# Shaping a helical minibinder against O13629

Near the C-terminal end of the target, the protein with UniProt accession O13629, an isoleucine sat on a short helix, its branched hydrocarbon side chain one turn along from a polar asparagine and threonine. A 99-residue helical minibinder was varied against this target, each variant being built from the best design so far, called the working design, and compared with it. All structures were computed rather than measured, as was every verdict on whether a substitution strengthened binding, weakened it or left it alone.

Target sequence: MLEAVTNPKSSLATFSKQLNGLLQAKVVVCKSVNPYFNLALENYLYENSTAKHCLLLYTNSPSVIIGRNQNPWVEANVKLCRDNFVNIIRRKSGGGTVFHDFGNLNYSVLMNREEFSHTENASIMIQALRNLGVHARLNQRHDIVLAQSQRKISGSAYKISRNRCYHHGTMLLNSDLEGVREYLRSPSTGILSKGVSSTRSPVSNTKLLKAEFIKQVISCFLLHKSHSTTTKPLSKPRASSKRLYDIEPKSVITLEQNDLLGVPSILKAVNELQSWEWTFGQTPSFKQHLESTELSVSMDISVVHGRLEKVIFSTPNATLEHELSSIPWTGLCYESGFANTFLISGIHSKEAISILKWISDSI

Starting binder sequence: DPEEKAWELAEKAFELLRKGDFDEAVRMLQDAIQTARDIGDKEMQALALAALGIAYERLGDLQRAMDYLEQAIRVAEQTNDERLIELIKYALEWVKKEQ

Folding the sequences together gives this model.
Amino acid sequence: MLEAVTNPKSSLATFSKQLNGLLQAKVVVCKSVNPYFNLALENYLYENSTAKHCLLLYTNSPSVIIGRNQNPWVEANVKLCRDNFVNIIRRKSGGGTVFHDFGNLNYSVLMNREEFSHTENASIMIQALRNLGVHARLNQRHDIVLAQSQRKISGSAYKISRNRCYHHGTMLLNSDLEGVREYLRSPSTGILSKGVSSTRSPVSNTKLLKAEFIKQVISCFLLHKSHSTTTKPLSKPRASSKRLYDIEPKSVITLEQNDLLGVPSILKAVNELQSWEWTFGQTPSFKQHLESTELSVSMDISVVHGRLEKVIFSTPNATLEHELSSIPWTGLCYESGFANTFLISGIHSKEAISILKWISDSI
Amino acid sequence: DPEEKAWELAEKAFELLRKGDFDEAVRMLQDAIQTARDIGDKEMQALALAALGIAYERLGDLQRAMDYLEQAIRVAEQTNDERLIELIKYALEWVKKEQ
């Protein structure tokens, strides 16, 4: 019996061939549901793909995806997400906050800067929808909406640099729309944020089968990119023309996360996306004002890089104001419950304890 | 001095919690709990257990958070420190309300 002996040169050659194939692929379908890996893969293809256009398709486990310059405490219920194992991830593109779950499909088109077009990629998605009996159009905000109801079925965002860009979006197939409302409803009050705010729109599911939609998107994408660089609407497909697009199998790669475990730049990107310093620490500076009439106190908080920079209390009781101000607030992570460690670890007056409890209940 | 060392461990652990170093804080609190248990300091034991519960809440493990806070209450009830008992009960209820 020939024992398969792992030859280091053979394993390296196989991995190098797989990676070259990935970087030349016109379509990548990723089976991973790990949002950190999927976003890292998107950035890797954005930076390294040699294809003129590359379409990446993936689905994430339940996740709140915030835009590059958004405030997660304004856009989401951060504690509810953490308590229910819903990921919160800051993406590298701009735009607003979205909820991903197993009922949606994410698409990303990676290309050279000079080829970027909001309308070209949207028209590909709209044609795929039309081929499956869903009538949709692009609205003024570059969202794809159902033609009849005007309800949003796809939002998109983009990252544009000097040389490369990607245009990515979410297509709602059978998502939990109640979950969208629940996790994206911030309980926070009094935040004065300069971060980008989301514009929330009524949403709907297309109710399409994911596998059927994927096939149509791939077919429409490959047909569109096989014509000229001009942005023309695709004509109605013929049965024979659909078959032509389905027979480019070397241009379509299916990936699993384990296929790329040996790529250091992907592992580094996953670690960055998972870090508190990226998701929360990259939040634009903001302020919060909280008041309690019952306790005759107000609290002004300045937050920089997700950490308390300055905390100012105002109360008629000068002794209490001094006591609260002597607490070492600076450097604490801004998050629900940050005051609880002071409740149990310090000696405070009854009045200070009441205010610490109020802070724990308000943030 | 064992009492002084247990206090130093607890203070360092609280500082780590406030800075967001939860995994290291958990390890340090486990040491503080054991030290407090070895020297019979039930107030320190209850405080360290409560801090461990808060650390697990910050890590998103609500079941362990509640378990450790309940343990902390039981130990604190063996002391005459009514303020400590009240504050740990408040922390437990705060964790429960957030579900």

The starting design could not be placed on the target with confidence. All substitutions below were made in the binder.

## Binder helices 3 and 5

The first variant, I54L in helix 3, scored below the starting design. Leucine kept the size and hydrophobicity of isoleucine while moving the branch point away from the backbone. Neither design had a reliable pose, so no contact could explain the difference, and the variant was set aside.

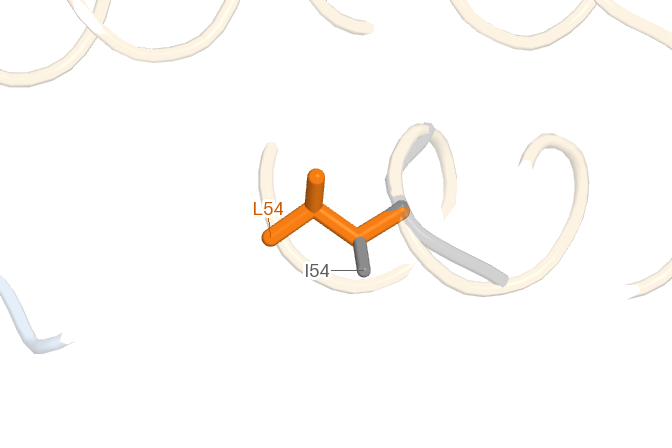
I54L is shown with the old binder laid onto the new pose, the old side chain gray and the new one orange; target residues, blue in close-ups, were too distant to draw here. The close-ups each come from a single predicted structure, whose polar contacts are dashed; a bond that most other predictions lack is treated as absent in the text.

R58Y in helix 3, together with R83Y in helix 5, was predicted to bind more weakly than the start. Two flexible, positively charged side chains became neutral aromatic ones. The binder's placement remained uncertain, leaving the cause unknown, and both arginines stayed.

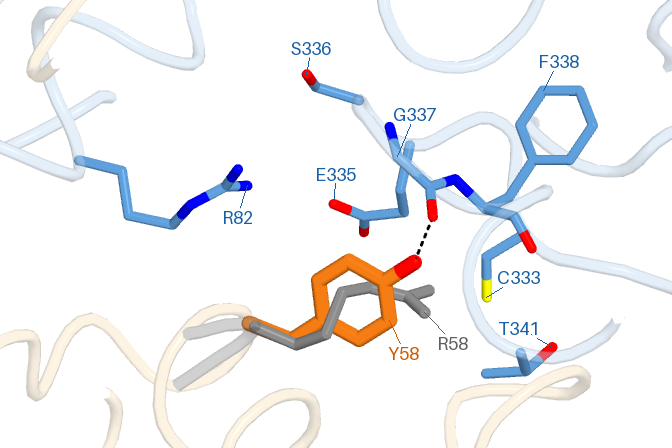
R58Y is shown with target residues including R82, E335, S336, G337 and F338.

With A91L alone, in helix 5, predicted affinity was far higher. The binder now adopted a well-defined pose, in which L91 lay against target N340 and I344, one helical turn apart. Alanine offers only a methyl group, and the longer leucine plausibly reached far enough to bury nonpolar surface against the target's isoleucine. As the only substitution, A91L could be credited with the gain, and this variant became the working design.

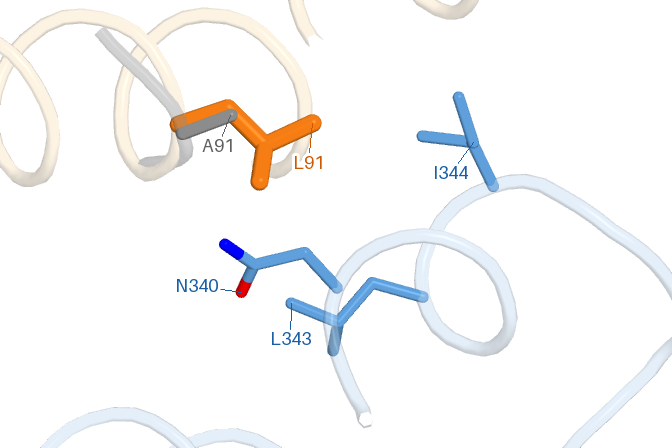
A91L is shown beside target N340, L343 and I344.

## The face of helix 5

The next variant combined R83S, Y90H and L91Y in helix 5 with E98H in the loop beyond it, and scored far below the working design. Beforehand, binder R83 had hydrogen-bonded to the backbone of target H348, and binder E98 had rested against target K79. Binder Y90 had packed against target L343 and K357 while hydrogen-bonding to the K357 backbone and to D361.

Afterwards, no dependable pose remained. Histidine may have been too short to do the work of Y90, or tyrosine too bulky for the place of L91, but neither effect was isolated. The variant was dropped.

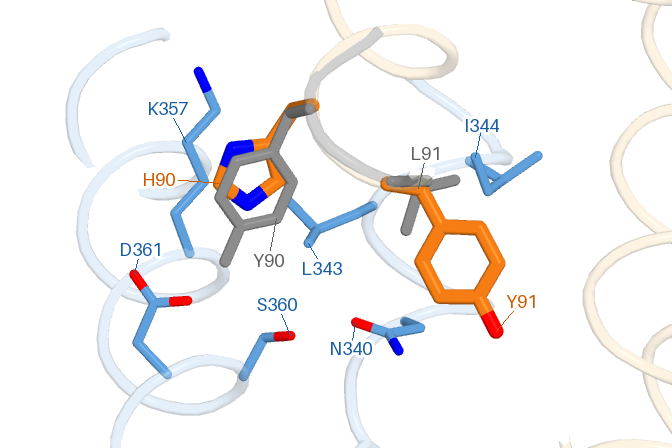
Y90H and L91Y are shown with target N340, L343, I344, K357, S360 and D361.

For A50L, R83Y, Y90N, L91T and E98Y together, predicted affinity was much lower. The same contacting positions were replaced, along with binder A50 in helix 3, which had only grazed target I344, and the binder again lacked a clear placement. Asparagine and threonine are smaller and more polar than Y90 and L91, so lost packing was a reasonable, though unproven, explanation. The working design still carried only A91L.

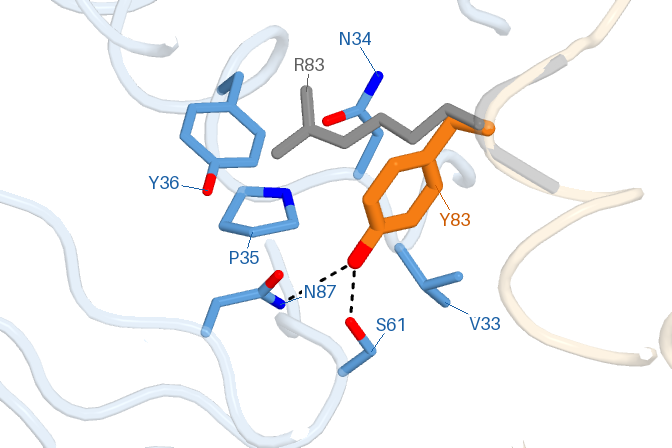
R83Y is shown with the old binder laid onto the new pose, near target V33, N34, P35, Y36, S61 and N87.

## Helix 3 and the edges of the interface

A variant with W7R, A10L and L17M in helix 1 and L47V and I54F in helix 3 scored slightly above the working design. Binder positions 7 and 10 had no lasting target contact before or after. M17 gave up the contact of L17 with target T341, and V47 only brushed target I344, against which L47 had packed. F54 kept target N340 and T341 but lost I344.

Elsewhere, binder R58 gained a hydrogen bond to the backbone of target S336, binder R83 replaced binder L87 against target I353, and binder E57 no longer sat near the like-charged target D83. The substituted residues' own contacts did not explain the small gain, which may have come from this resettling. All five substitutions were carried forward.

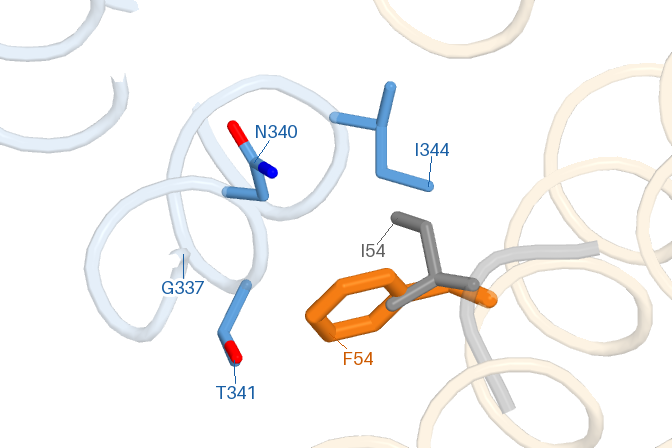
I54F is shown with target G337, N340, T341 and I344.

Pairing R58N in helix 3 with E86Q in helix 5 gave a variant predicted to bind more weakly. Binder R58, although near the positive target R82, had packed against target E335 and formed a salt bridge with it, besides its hydrogen bond to S336. The short, neutral asparagine scarcely reached R82 and E335, while binder Q86 lost a marginal contact with target K357. Losing the arginine's interactions seemed the likelier cause, and neither substitution was kept.

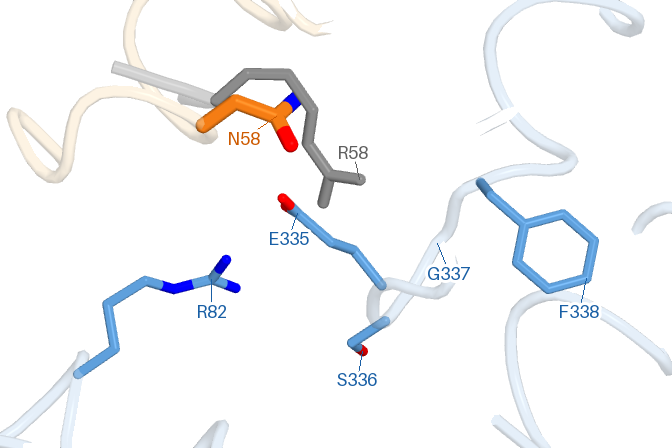
R58N is shown with target R82, E335, S336, G337 and F338.

R83Y, combined with Q99W at the binder's C-terminus, lowered predicted affinity. Binder R83 had hydrogen-bonded to the backbone of target H348 and leaned on I353, whereas tyrosine made both kinds of contact with target K350 instead. W99 just skimmed target R82 and D83, where glutamine had made no stable contact. The backbone of binder K19 also lost a hydrogen bond to target R307. The new contacts apparently did not repay the old ones, and the working design stood.

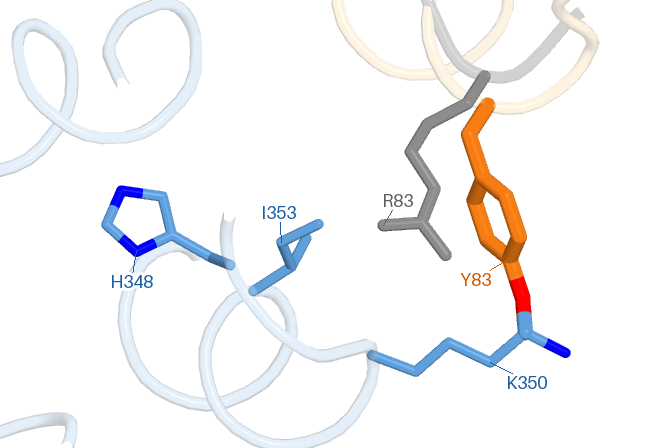
R83Y is shown with target H348, K350 and I353.

The helix 3 pair F54L and R58Y was predicted to bind more tightly. L54 packed against target N340 and T341, as phenylalanine had. Y58 gave up the arginine's contacts, including the salt bridge to target E335, but escaped the repulsion from target R82 and hydrogen-bonded to the backbone of target G337. Binder F14 and M17 both gained contact with target T341, perhaps because the smaller leucine let helix 1 approach.

Both substitutions were adopted. Leucine at 54 and tyrosine at 58 had each appeared in a lower-scoring variant before A91L, suggesting that their value depended on the rest of the design.

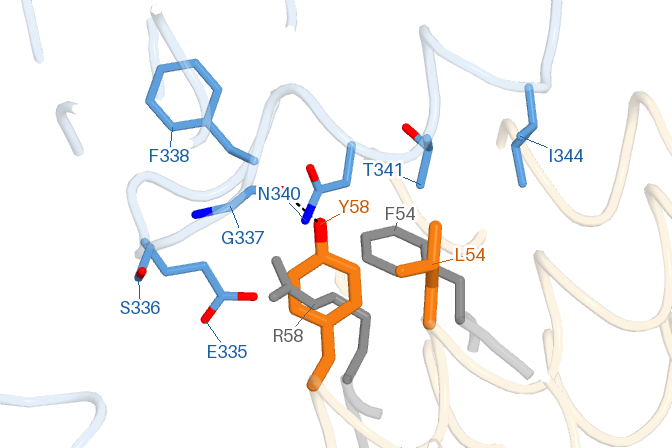
F54L and R58Y are shown with target residues including E335, G337, N340, T341 and I344.

## Helix 1 and the aromatic residues of helix 5

Combining R18F, Y58R and Y90Q put the variant far below the working design in score. In helix 1, F18 kept the arginine's contacts with target L332 and F342 but exchanged P328 for T341. Binder R58 recovered its salt bridge to target E335, along with its proximity to R82. Q90 still touched and hydrogen-bonded to target K357, but lacked the tyrosine's packing against L343 and its bond to D361. Losing that ring was a plausible cost, though it could not be separated from the other substitutions. None was retained.

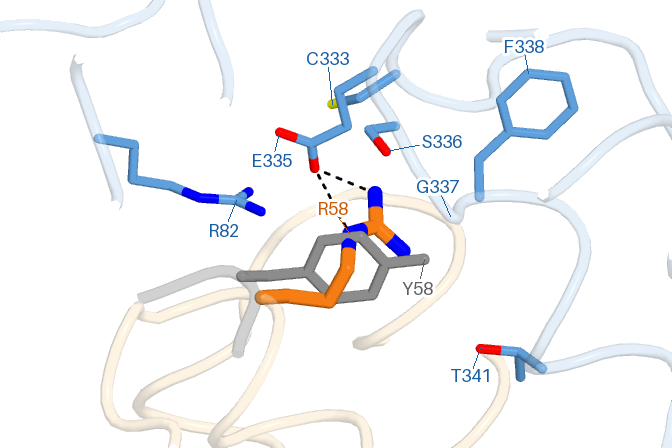
Y58R is shown with target residues including R82, E335, G337 and F338.

Predicted affinity was far lower with R18V, K19V and W94E. Binder R18 had lain along target P328, L332 and F342, and the backbone of binder K19 had bonded to target R307. Binder W94 had spanned target K79, S336, G337 and S360, hydrogen-bonding to the S360 backbone. The variant had no trustworthy pose and was discarded. Replacing a broad indole ring with a small charged group probably removed much buried surface, although the valines, which are poor helix formers, may also have contributed.

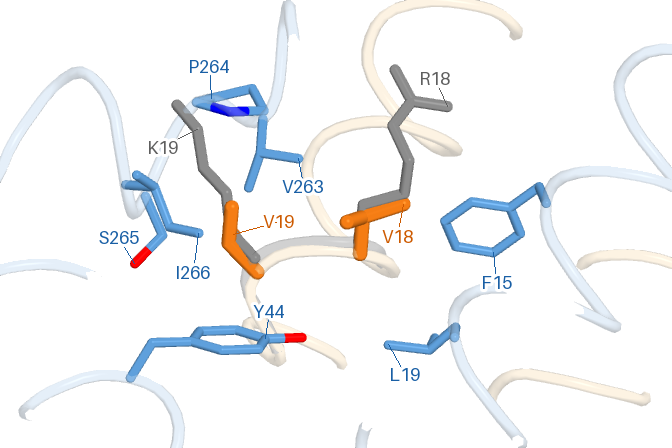
R18V and K19V are shown with the old binder laid onto the new pose, near target residues including F15, L19, Y44, V263 and I266.

## The binder's outer surface and C-terminus

E11R, E43K, Y58R and E93R together were predicted to bind slightly more tightly. Binder positions 11, 43 and 93, in helices 1, 3 and 5, made no persistent target contact with either charge. R58 traded the tyrosine's hydrogen bond to target G337 for a salt bridge with E335, this time without coming close to R82. Binder R18 left target F342 and gained a hydrogen bond to the backbone of target T330, and binder E98 regained contact with target K79.

The more positive overall charge may have helped, but no single substitution could be credited. All four entered the working design. Since Y58R was tolerated here, R18F or Y90Q looked more likely to have caused the earlier large drop.

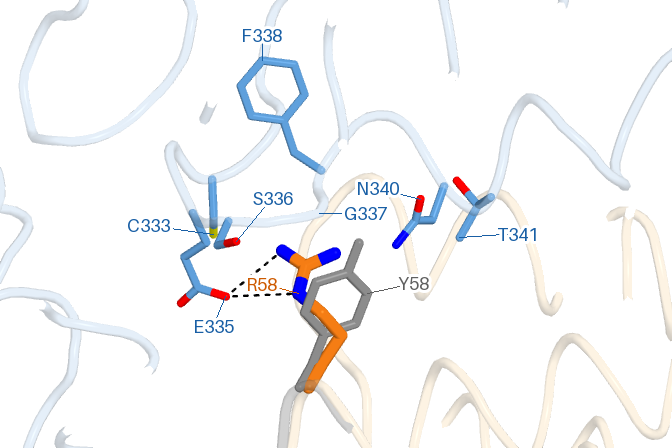
Y58R is shown with target residues including E335, S336, G337, N340 and T341.

L62T in helix 4, with Q99K at the C-terminus, left predicted affinity essentially unchanged. Binder L62 had packed against target D83, which threonine hardly reached, while K99 made new contacts with target L80 and D83. Binder E86 gained a salt bridge to target K357, and binder E98 lost its packing against target K79. Gains and losses seemed to cancel, and the working design was left as it was.

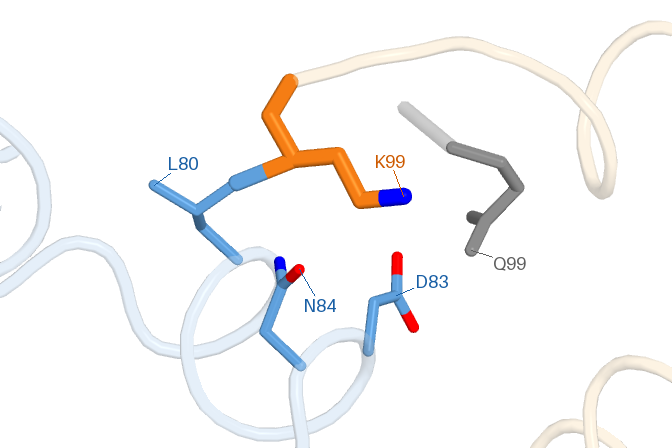
Q99K is shown with the old binder laid onto the new pose, beside target L80, D83 and N84.

## Around target I344

A variant bearing F14M in helix 1 and A50L in helix 3 was predicted to bind much more weakly. Binder F14 had covered target I344 and S345, whereas methionine touched only I344. L50 packed against that same isoleucine, which alanine had barely met. Contacts also shifted farther along helix 1: binder R18 moved from target P328 and T330 to T341 and F342, and binder K19 lost its backbone bond to target R307. Extra bulk at 50, loss of the ring at 14, or both may have displaced the helix. Neither substitution was kept.

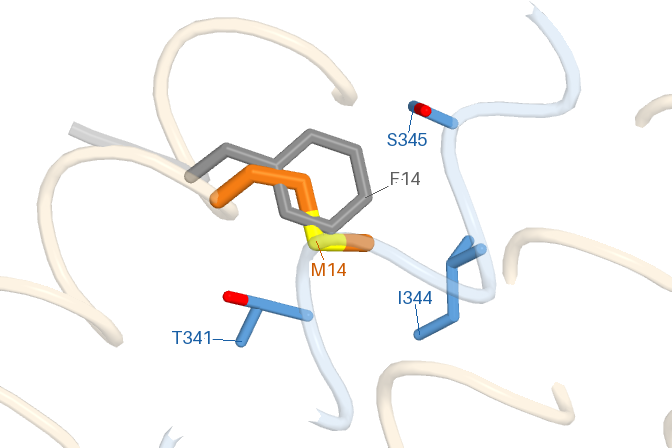
F14M is shown with target T341, I344 and S345.

## The interface as a whole

The best design was the one produced by E11R, E43K, Y58R and E93R. It scored far above the start and had a confidently modelled interface. With position 58 back to arginine, its net substitutions were W7R, A10L, E11R, L17M, E43K, L47V, I54L, A91L and E93R.

Final binder sequence: DPEEKARELLRKAFELMRKGDFDEAVRMLQDAIQTARDIGDKKMQAVALAALGLAYERLGDLQRAMDYLEQAIRVAEQTNDERLIELIKYLLRWVKKEQ

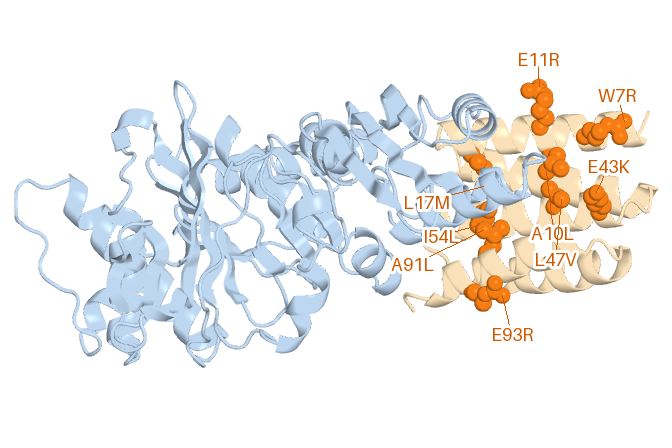
The whole final complex is shown with the target pale blue, the binder pale orange and the side chains that differ from the start as orange spheres.

Above all, the predictions favored hydrophobic cover for the target helix bearing N340, T341, L343 and I344. Leucine at binder position 91 had the clearest support, and binder F14, M17, L54 and L87 completed the patch. Beside it, the favored designs kept large aromatic residues able both to pack and to hydrogen-bond: Y90 toward target L343, K357 and D361, and W94 toward target K79, S336, G337 and S360.

Around the rim, the best design used long charged side chains. Binder R18 and R83 reached the target backbone at T330 and H348, while salt bridges joined binder E57 to target K79 and R82, and binder K97 to target D361. Position 58 accommodated either arginine, paired with target E335, or tyrosine, bonded to target G337.

The predictions disfavored variants that put smaller polar residues at binder positions 90 or 94, replaced L91, R18 or R83, shortened position 58 to asparagine, or enlarged A50 while removing the ring of F14. Those cautions all came from combined substitutions, so they were less certain than the predicted preference for a leucine at 91, seated against target N340 and I344.